The target is a bacterial putative glutathione S-transferase-related transmembrane protein.

Target sequence: MQERKNNAANNADTSDREIIMSRLIDAPRELVWEAMTKPEHVVHWWGPNGFTNTLEKMDFRVGGEWHHVMHGPDGKNYPNRSVYTAIDKPHRIEFCTGGTYKGDPNAIFEAIWTFEVVDGQTKVTIHLFFPDAEARKMALEKIGAIEGGNQTLARLAGYVIKT

Starting minibinder sequence: SEIEKIVRSLDPKLLDEAIERAKDDPEYAFYLNEAIGNYFSETKSREIKKKLLEAAEKLVEKVEGYYGFVAYVSFRLNKRRFEAE

This is the structural model for those sequences.
């Protein structure tokens, strides 16, 4: 939380709307970046444990859309739509989930993924921004966003070590 | 789509049936929530926006899990926009 205060200077106090998760991954940043940004990689690791993916489109550019369906271990399908809002290769990717652009009435949160080189490894950080504290609370308590995010990071780590 | 037609009709019975179906079908819930939000942003009618918020509130009450969360966040954002107009 202390580290984030400096990064959130443009927004007054947003700590009650944020969730931060990170993992140190034993792989070079370039490999982690490719796993996050290439359709042929993303489909294999994305999501909590037990989910698989069908990729409908992944236009990796600012303003590009990312559409996929997550197939749950419950046998149900979970469509997802996101729009990339900033890309600073190989450091940072931002996207809005739930809508087709920032400010979309269907958008539900923003995600920032950062990739930092640490002693030859890659520290991947997911920073989620929710529109208010109640949304954040529901994501933590009813959706298990921290557990799901950590599972997603572990799957990324496992994927890049094997490739 | 059929879901878009149901939402645009603003027919309370058709909407209640759609919301009931969404309860156990996350994919249907996703498209229903999307159609509600899209019409909300498209219309300039406060009366229609109010009816869409009522449908969205019912969806939040019935749908659980991830798309319950999605519906909740969408509802809160659009309610706030409605109140600010």
């Amino acid at each position: 939380m202390q580290e984030r205060k400096n990064n959130a200077a443009n927004n007054a106090d947003t700590s009650d709307r944020e969730i931060i998760m990170s993992r140190l991954i034993d792989a070079p940043r370039e490999l982690v970046w490719e796993a996050m940004t290439k359709p042929e990689h993303v489909v294999h690791w994305w999501g909590p444990n037990g989910f698989t993916n069908t990729l409908e489109k992944m236009d990796f550019r600012v303003g590009g859309e990312w559409h996929h369906v997550m197939h749950g271990p419950d046998g149900k399908n979970y469509p997802n739509r996101s729009v990339y809002t900033a890309i600073d290769k190989p450091h940072r990717i931002e996207f809005c989930t739930g809508g087709t652009y920032k400010g979309d009435p269907n958008a539900i949160f923003e995600a920032i993924w950062t990739f930092e080189v640490v002693d030859g490894q890659t520290k991947v950080t997911i920073h989620l921004f929710f529109p208010d504290a109640e949304a954040r609370k529901m994501a933590l308590e009813k959706i298990g966003a921290i557990e799901g995010g950590n599972q997603t990071l572990a799957r990324l780590a496992g994927y890049v070590i094997k490739t | 789509s059929e879901i878009e037609k149901i939402v645009r009709s603003l027919d309370p019975k058709l909407l209640d049936e759609a919301i009931e179906r969404a309860k156990d079908d996350p994919e249907y819930a996703f498209y229903l929530n999307e159609a509600i939000g899209n019409y909300f942003s498209e219309t300039k009618s406060r009366e229609i926006k109010k009816k869409l918020l009522e449908a969205a509130e019912k969806l939040v009450e019935k749908v659980e899990g991830y798309y319950g969360f999605v519906a909740y966040v969408s509802f809160r954002l659009n309610k706030r926009r409605f109140e600010a107009e």

Every structure and binding effect described here is computed, and none has been measured.

With F30L, Y67W and R81M in the binder, predicted binding weakens sharply. L30 still rests on the target's P79 but no longer reaches its R81, and W67 lacks the tyrosine's hydrogen bond to the P79 backbone. The binder's own R81 only grazes the target, and M81 makes no lasting contact. The binder also shifts, losing hydrogen bonds to target K76 and N77. The starting sequence remains the working design.

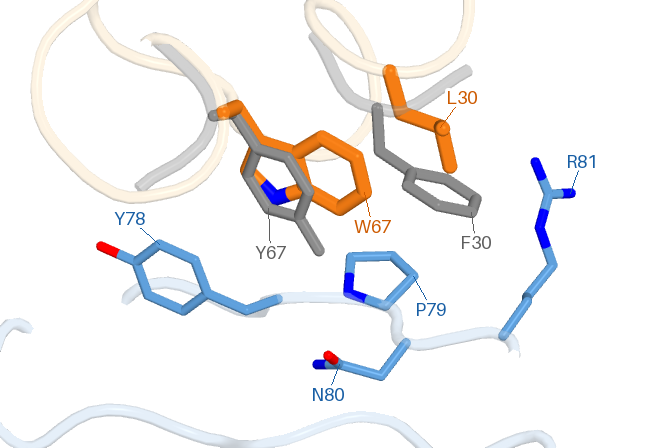
Y67W and F30L beside target Y78, P79 and R81, with old side chains gray, new ones orange and target residues blue. Each close-up shows one of several predicted models, with close polar atoms joined by dashes; the text goes by what most predictions agree on, which may be fewer bonds.

Assuming the binder acquires V70K, Y72E and R81Q, the complex is expected to be less stable. K70 keeps the valine's contact with target I108, while E72 holds target M138 but loses E134. A charge against hydrophobic I108 and an acid near acidic E134 are both plausible costs. The edits are dropped.

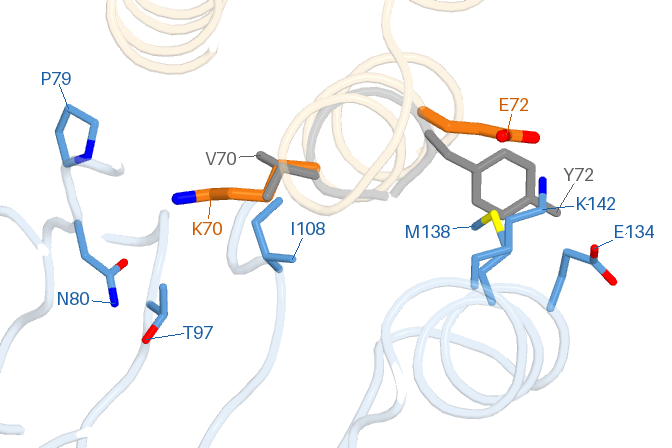
Y72E and V70K with target I108, E134 and M138.

Introduce D24Y, E27M and R81Y and what you get is a decline in predicted binding. Binder E27 hydrogen-bonds to target N77, including backbone to backbone, whereas M27 lies against target V69 and P79. Y24 loses the backbone hydrogen bond to target K76, and Y81 only brushes P105. Losing the polar attachment to this strand may explain the decline, and the working design stands.

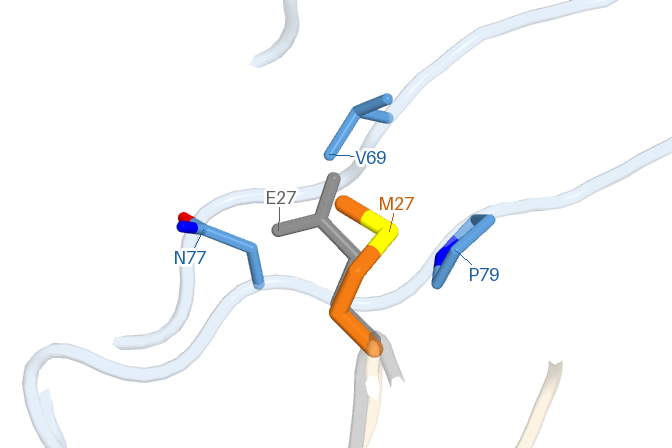
E27M among target V69, N77 and P79.

The modelled interaction between the target and the N38D, F82L variant is essentially unaffected. Position 38 trades a hydrogen bond with target N106 for one with the backbone of target K102, perhaps an even exchange. Position 82 has no stable contact in either form. Neither edit is kept.

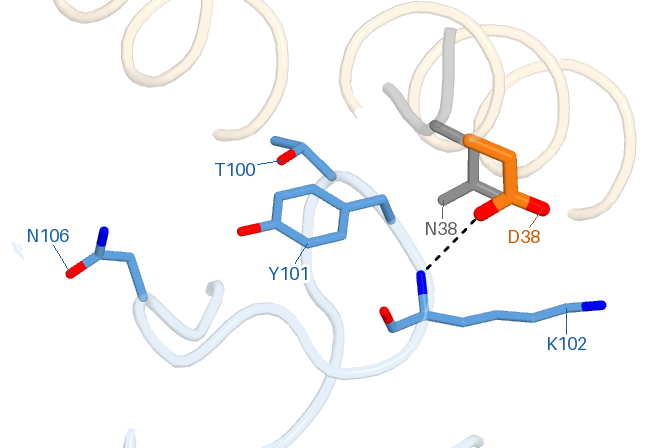
N38D near target K102 and N106.

With E34I and Y66L, computed binding weakens. I34 touches target R81 but cannot reproduce the glutamate's salt bridge, and L66 meets target Y78 where the tyrosine meets I143. The missing charge pair is a reasonable suspect, though this candidate cannot separate the edits. It is set aside.

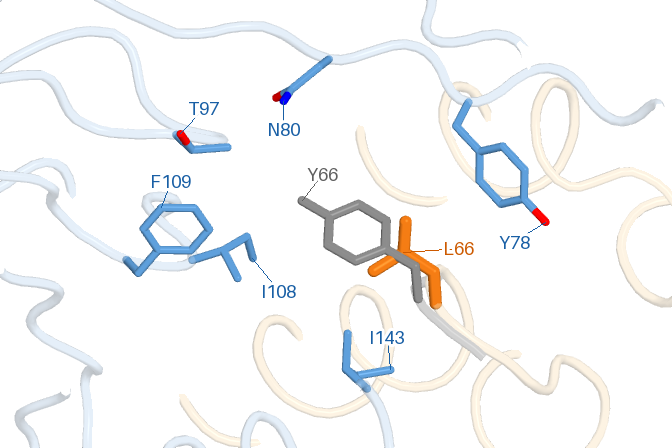
Y66L with target Y78, F109 and I143.

If the binder takes on F30V and R80H, the complex is predicted to be much less stable. Valine, like leucine before it, keeps target P79 but falls short of target R81, and binder E27 loses its hydrogen bonds to N77. H80 gives up the arginine's salt bridge with target D132. The F30 ring may help seat the binder along the strand, and it stays, as does R80.

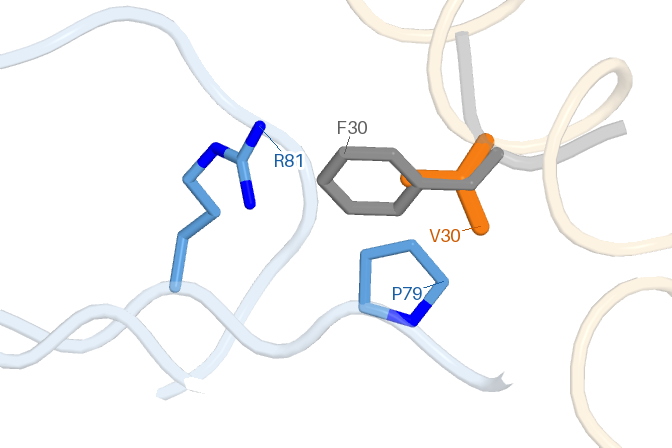
F30V beside target P79 and R81.

Introduce Y72M and R76P and the prediction is a decline in binding. M72 retains target M138 but not E134. P76 loses the arginine's salt bridges to target D132 and E134, and proline, having no backbone NH, may also disturb the helix it sits in. The working design is unchanged.

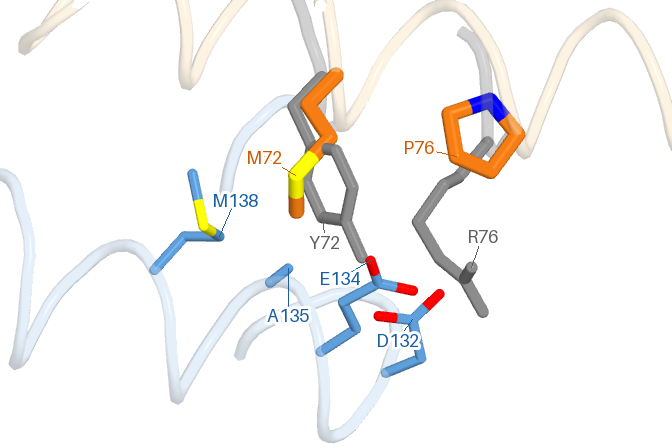
Y72M and R76P near target D132, E134 and M138.

The predicted interaction between the target and the P26W, E27T, L77Y variant suffers badly. W26 touches target K76 and Y78 just as proline does, while Y77 leaves target P131 for P105 and N106. T27 merely skims target N77, and binder D24 loses its hydrogen bond to K76. A loosened hold on the strand again seems likely to contribute, and the candidate is discarded.

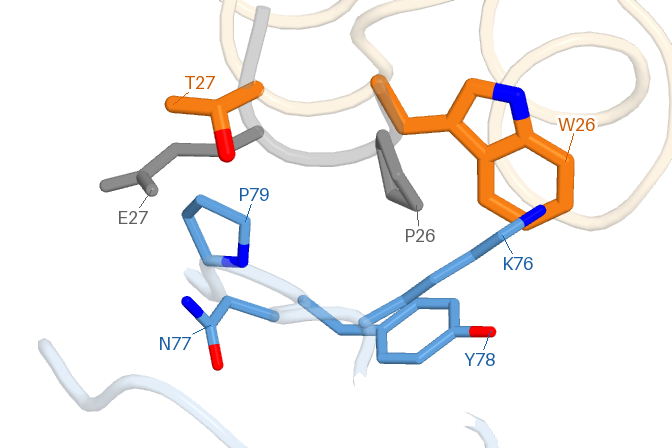
P26W and E27T along target K76, N77, Y78 and P79.

With N38A and Y39F, predicted binding holds steady. Alanine removes the hydrogen bond to target N106, which binder L77 now touches, and position 39 has no persistent contact before or after. Together with N38D, this suggests that the bond is dispensable. The edits are not carried forward.

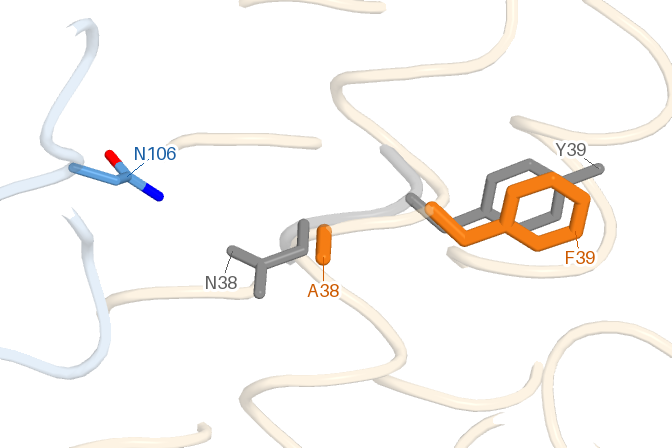
N38A and Y39F with target N106.

Assuming the binder acquires Y67F and R76Y, the modelled complex will be less stable. F67 still lies against target Y78 and P79, but has no hydroxyl to bond with the P79 backbone. Y76 offers only a glancing touch of target D132 in place of salt bridges to D132 and E134. Either polar loss could matter, and both original residues stay.

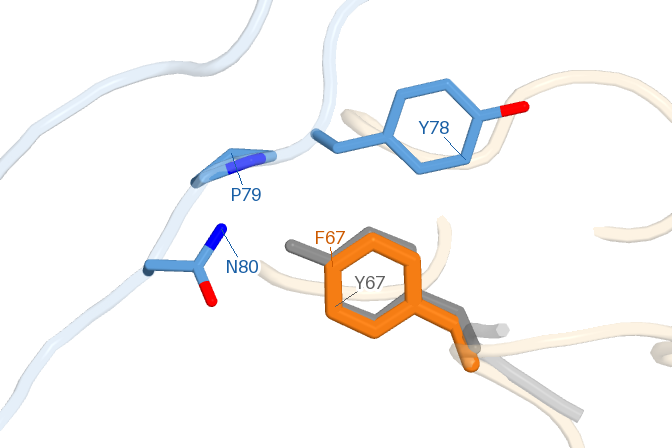
Y67F beside target Y78, P79 and N80.

Introduce E34R, F69N and R81Q and you get a steep decline in predicted binding. R34 puts a positive charge beside the target's R81, turning attraction into likely repulsion. Binder F69 nestles among target I108, F109, F130, A135, M138, A139 and I143, whereas the small, polar N69 reaches only M138 and I143. Both changes look unfavorable, and Q81 offers no lasting contact in return. Nothing is kept.

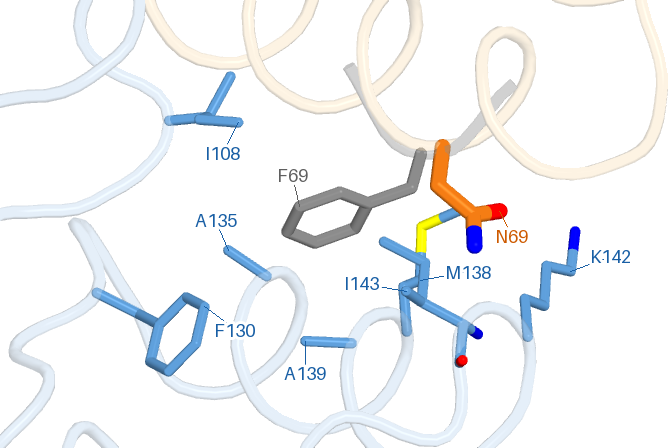
F69N among target I108, F130, A135, M138, A139 and I143.

The computed interaction between the target and the P26E, F30W, L77I variant suffers greatly. E26 gains a salt bridge with target K76 but leaves Y78, W30 loses target R81, and I77 adds N106 to its P131 contact. Meanwhile, backbone hydrogen bonds joining binder D24 to K76 and E27 to N77 disappear, and binder Y67 switches its bond from P79 to N77. The new contacts apparently cannot make up for the disturbed fit, so the working design stands.

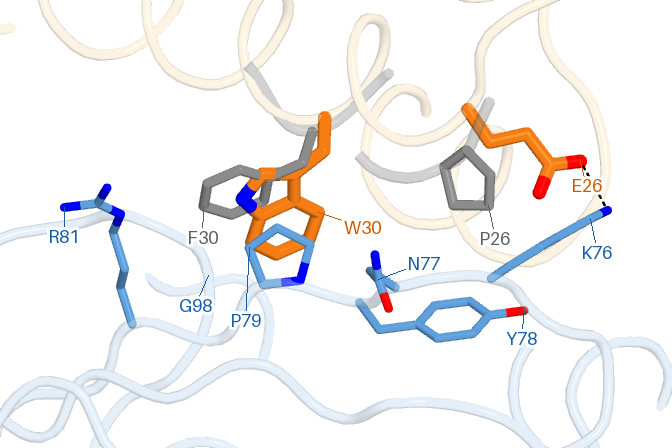
F30W and P26E with target K76, N77, Y78, P79 and R81.

With P26K, N33D and F69Y, predicted binding weakens severely. This candidate cannot be placed reliably on the target, so there are no new contacts to explain the result. A lysine near target K76 or a hydroxyl in the hydrophobic pocket might be unwelcome, but that is conjecture. The edits are dropped.

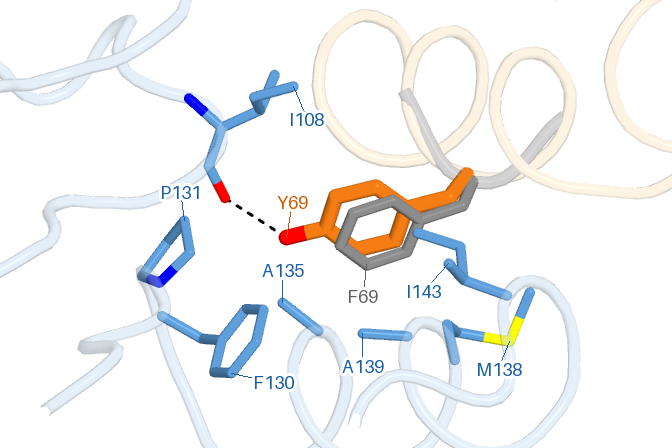
F69Y with target I108, F130, M138 and I143.

Should the binder acquire D16E and F69L, the complex is expected to be more stable. Position 16 makes no regular contact either way. L69 touches less of the pocket, keeping target A135, M138 and I143, while binder Y72 gains contact with A135 and a hydrogen bond to D132. Binder R80 loses its salt bridge to D132. Leucine preserves the hydrophobic character and may let the helix settle differently, but neither edit is tested alone. This candidate becomes the working design.

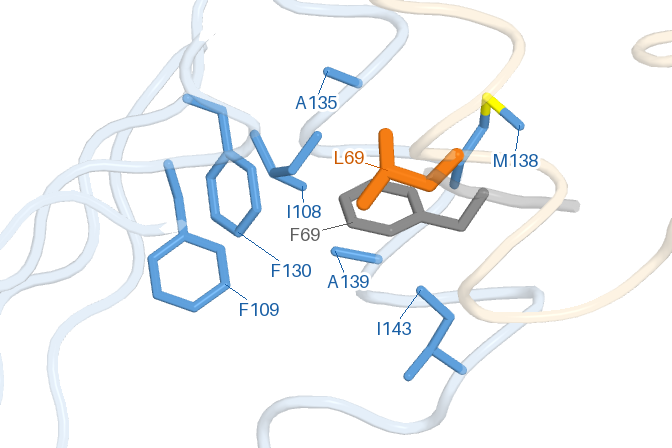
F69L among target F109, F130, A135, M138 and I143.

Introduce L69F and Y72N and there is no real shift in predicted binding. The restored phenylalanine regains target I108, F130 and A139, while N72 keeps only M138, giving up the tyrosine's contacts with D132, E134 and A135. Gain and loss may cancel. The working design keeps L69 and Y72.

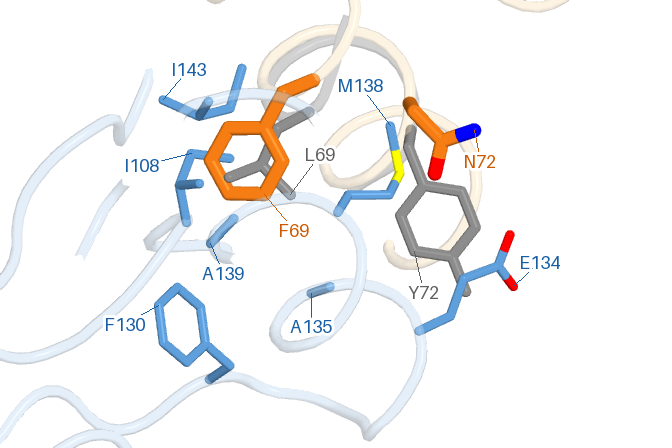
L69F and Y72N near target F130, E134, A135 and M138.

The modelled interaction between the target and the L69F, Y72N, S74Q variant benefits. F69 again reaches target F130 and A139, and N72 again touches only M138. Since this candidate differs from the previous one only by S74Q, that edit appears to supply the gain. Serine has no stable contact and glutamine just grazes target N106 and I108, so the contacts explain little of it. All three edits enter the working design.

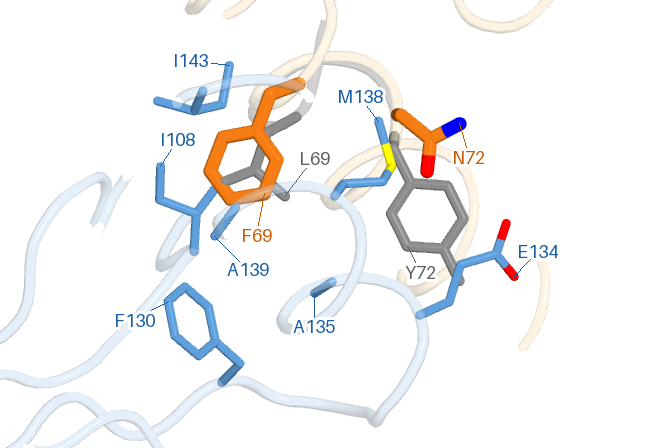
L69F and Y72N with target I108, F130, M138 and A139.

With E27L, E34S and N72F, computed binding weakens greatly. L27 keeps target P79 but loses the hydrogen bonds to N77, S34 loses the salt bridge with target R81, and binder D24 releases K76. F72 adds contact with target E134, seemingly too little to offset those polar losses. The candidate is set aside.

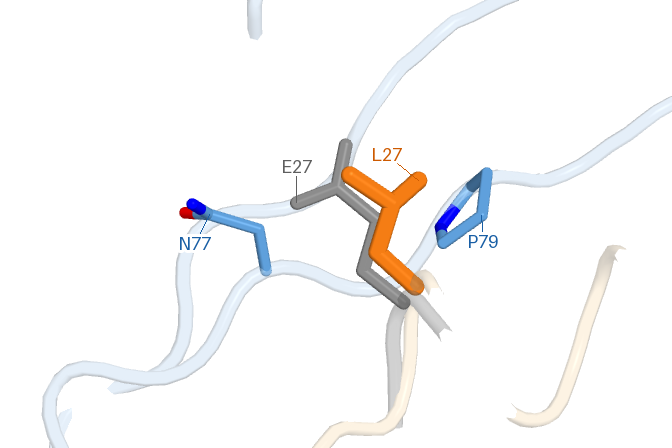
E27L beside target N77 and P79.

Assuming the binder acquires A55V and Q74L, the complex is predicted to be more stable. L74 settles against target N106 and I108, which glutamine only brushes, and its hydrophobic side chain should suit I108. Position 55 lies in another helix and makes no consistent target contact. Q74L is the more visible explanation, although A55V could act through the binder's fold. Both edits are kept.

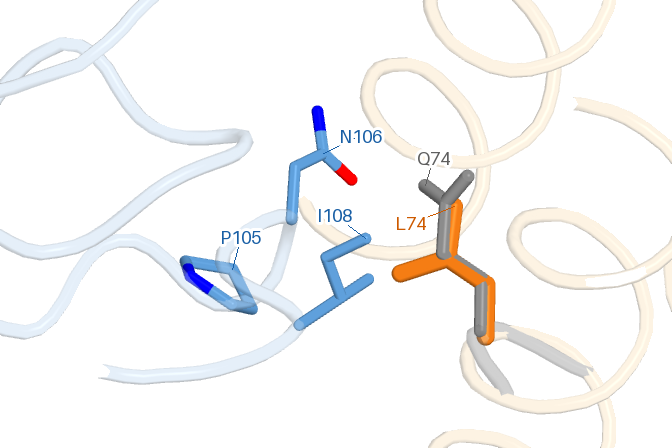
Q74L near target P105, N106 and I108.

This working design is the best overall, and its predicted binding is far better than that of the start. It carries D16E, A55V, Y72N and S74L, with position 69 back at phenylalanine.

Final sequence: SEIEKIVRSLDPKLLEEAIERAKDDPEYAFYLNEAIGNYFSETKSREIKKKLLEVAEKLVEKVEGYYGFVANVLFRLNKRRFEAE

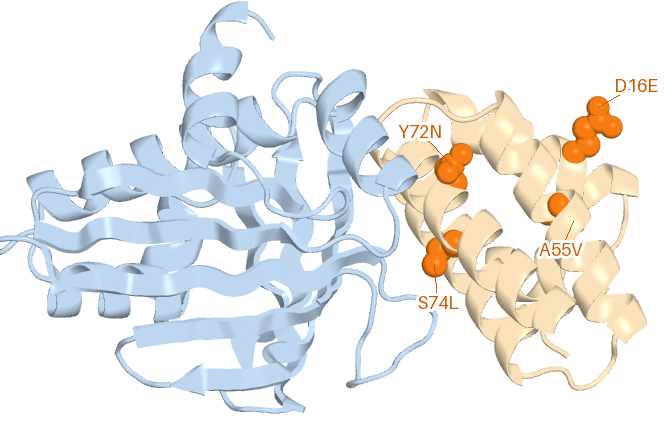
The whole final complex, with the target pale blue, the binder pale orange and side chains that differ from the start as orange spheres.

The predictions favor a binder that keeps its hold on the target strand from K76 to R81. That means binder D24 and E27 for hydrogen bonds to K76 and N77, P26 against K76 and Y78, F30 across P79 and R81, an acidic E34 opposite R81, and the Y67 hydroxyl at the P79 backbone. Every candidate that changes one of these is predicted to bind less well, though always with other edits present.

On the binder's last helix, the predictions favor phenylalanine or leucine at 69 for the pocket around target A135, M138 and I143, and aliphatic side chains at 70, 73 and 74 around target I108, with leucine at 74 in the best design. They also favor arginine at 76 facing the target's acidic D132 and E134. Binder position 38 looks tolerant, 72 accepts tyrosine or asparagine, and the R80 salt bridge can be lost in a candidate that still improves.

The changes to avoid, on this computed evidence, are those that loosen the strand's hydrogen bonds, replace F30 with something smaller or bulkier, set a positive charge against target R81, bring polar or charged groups to binder positions 69 and 70, or put proline at 76 within the helix.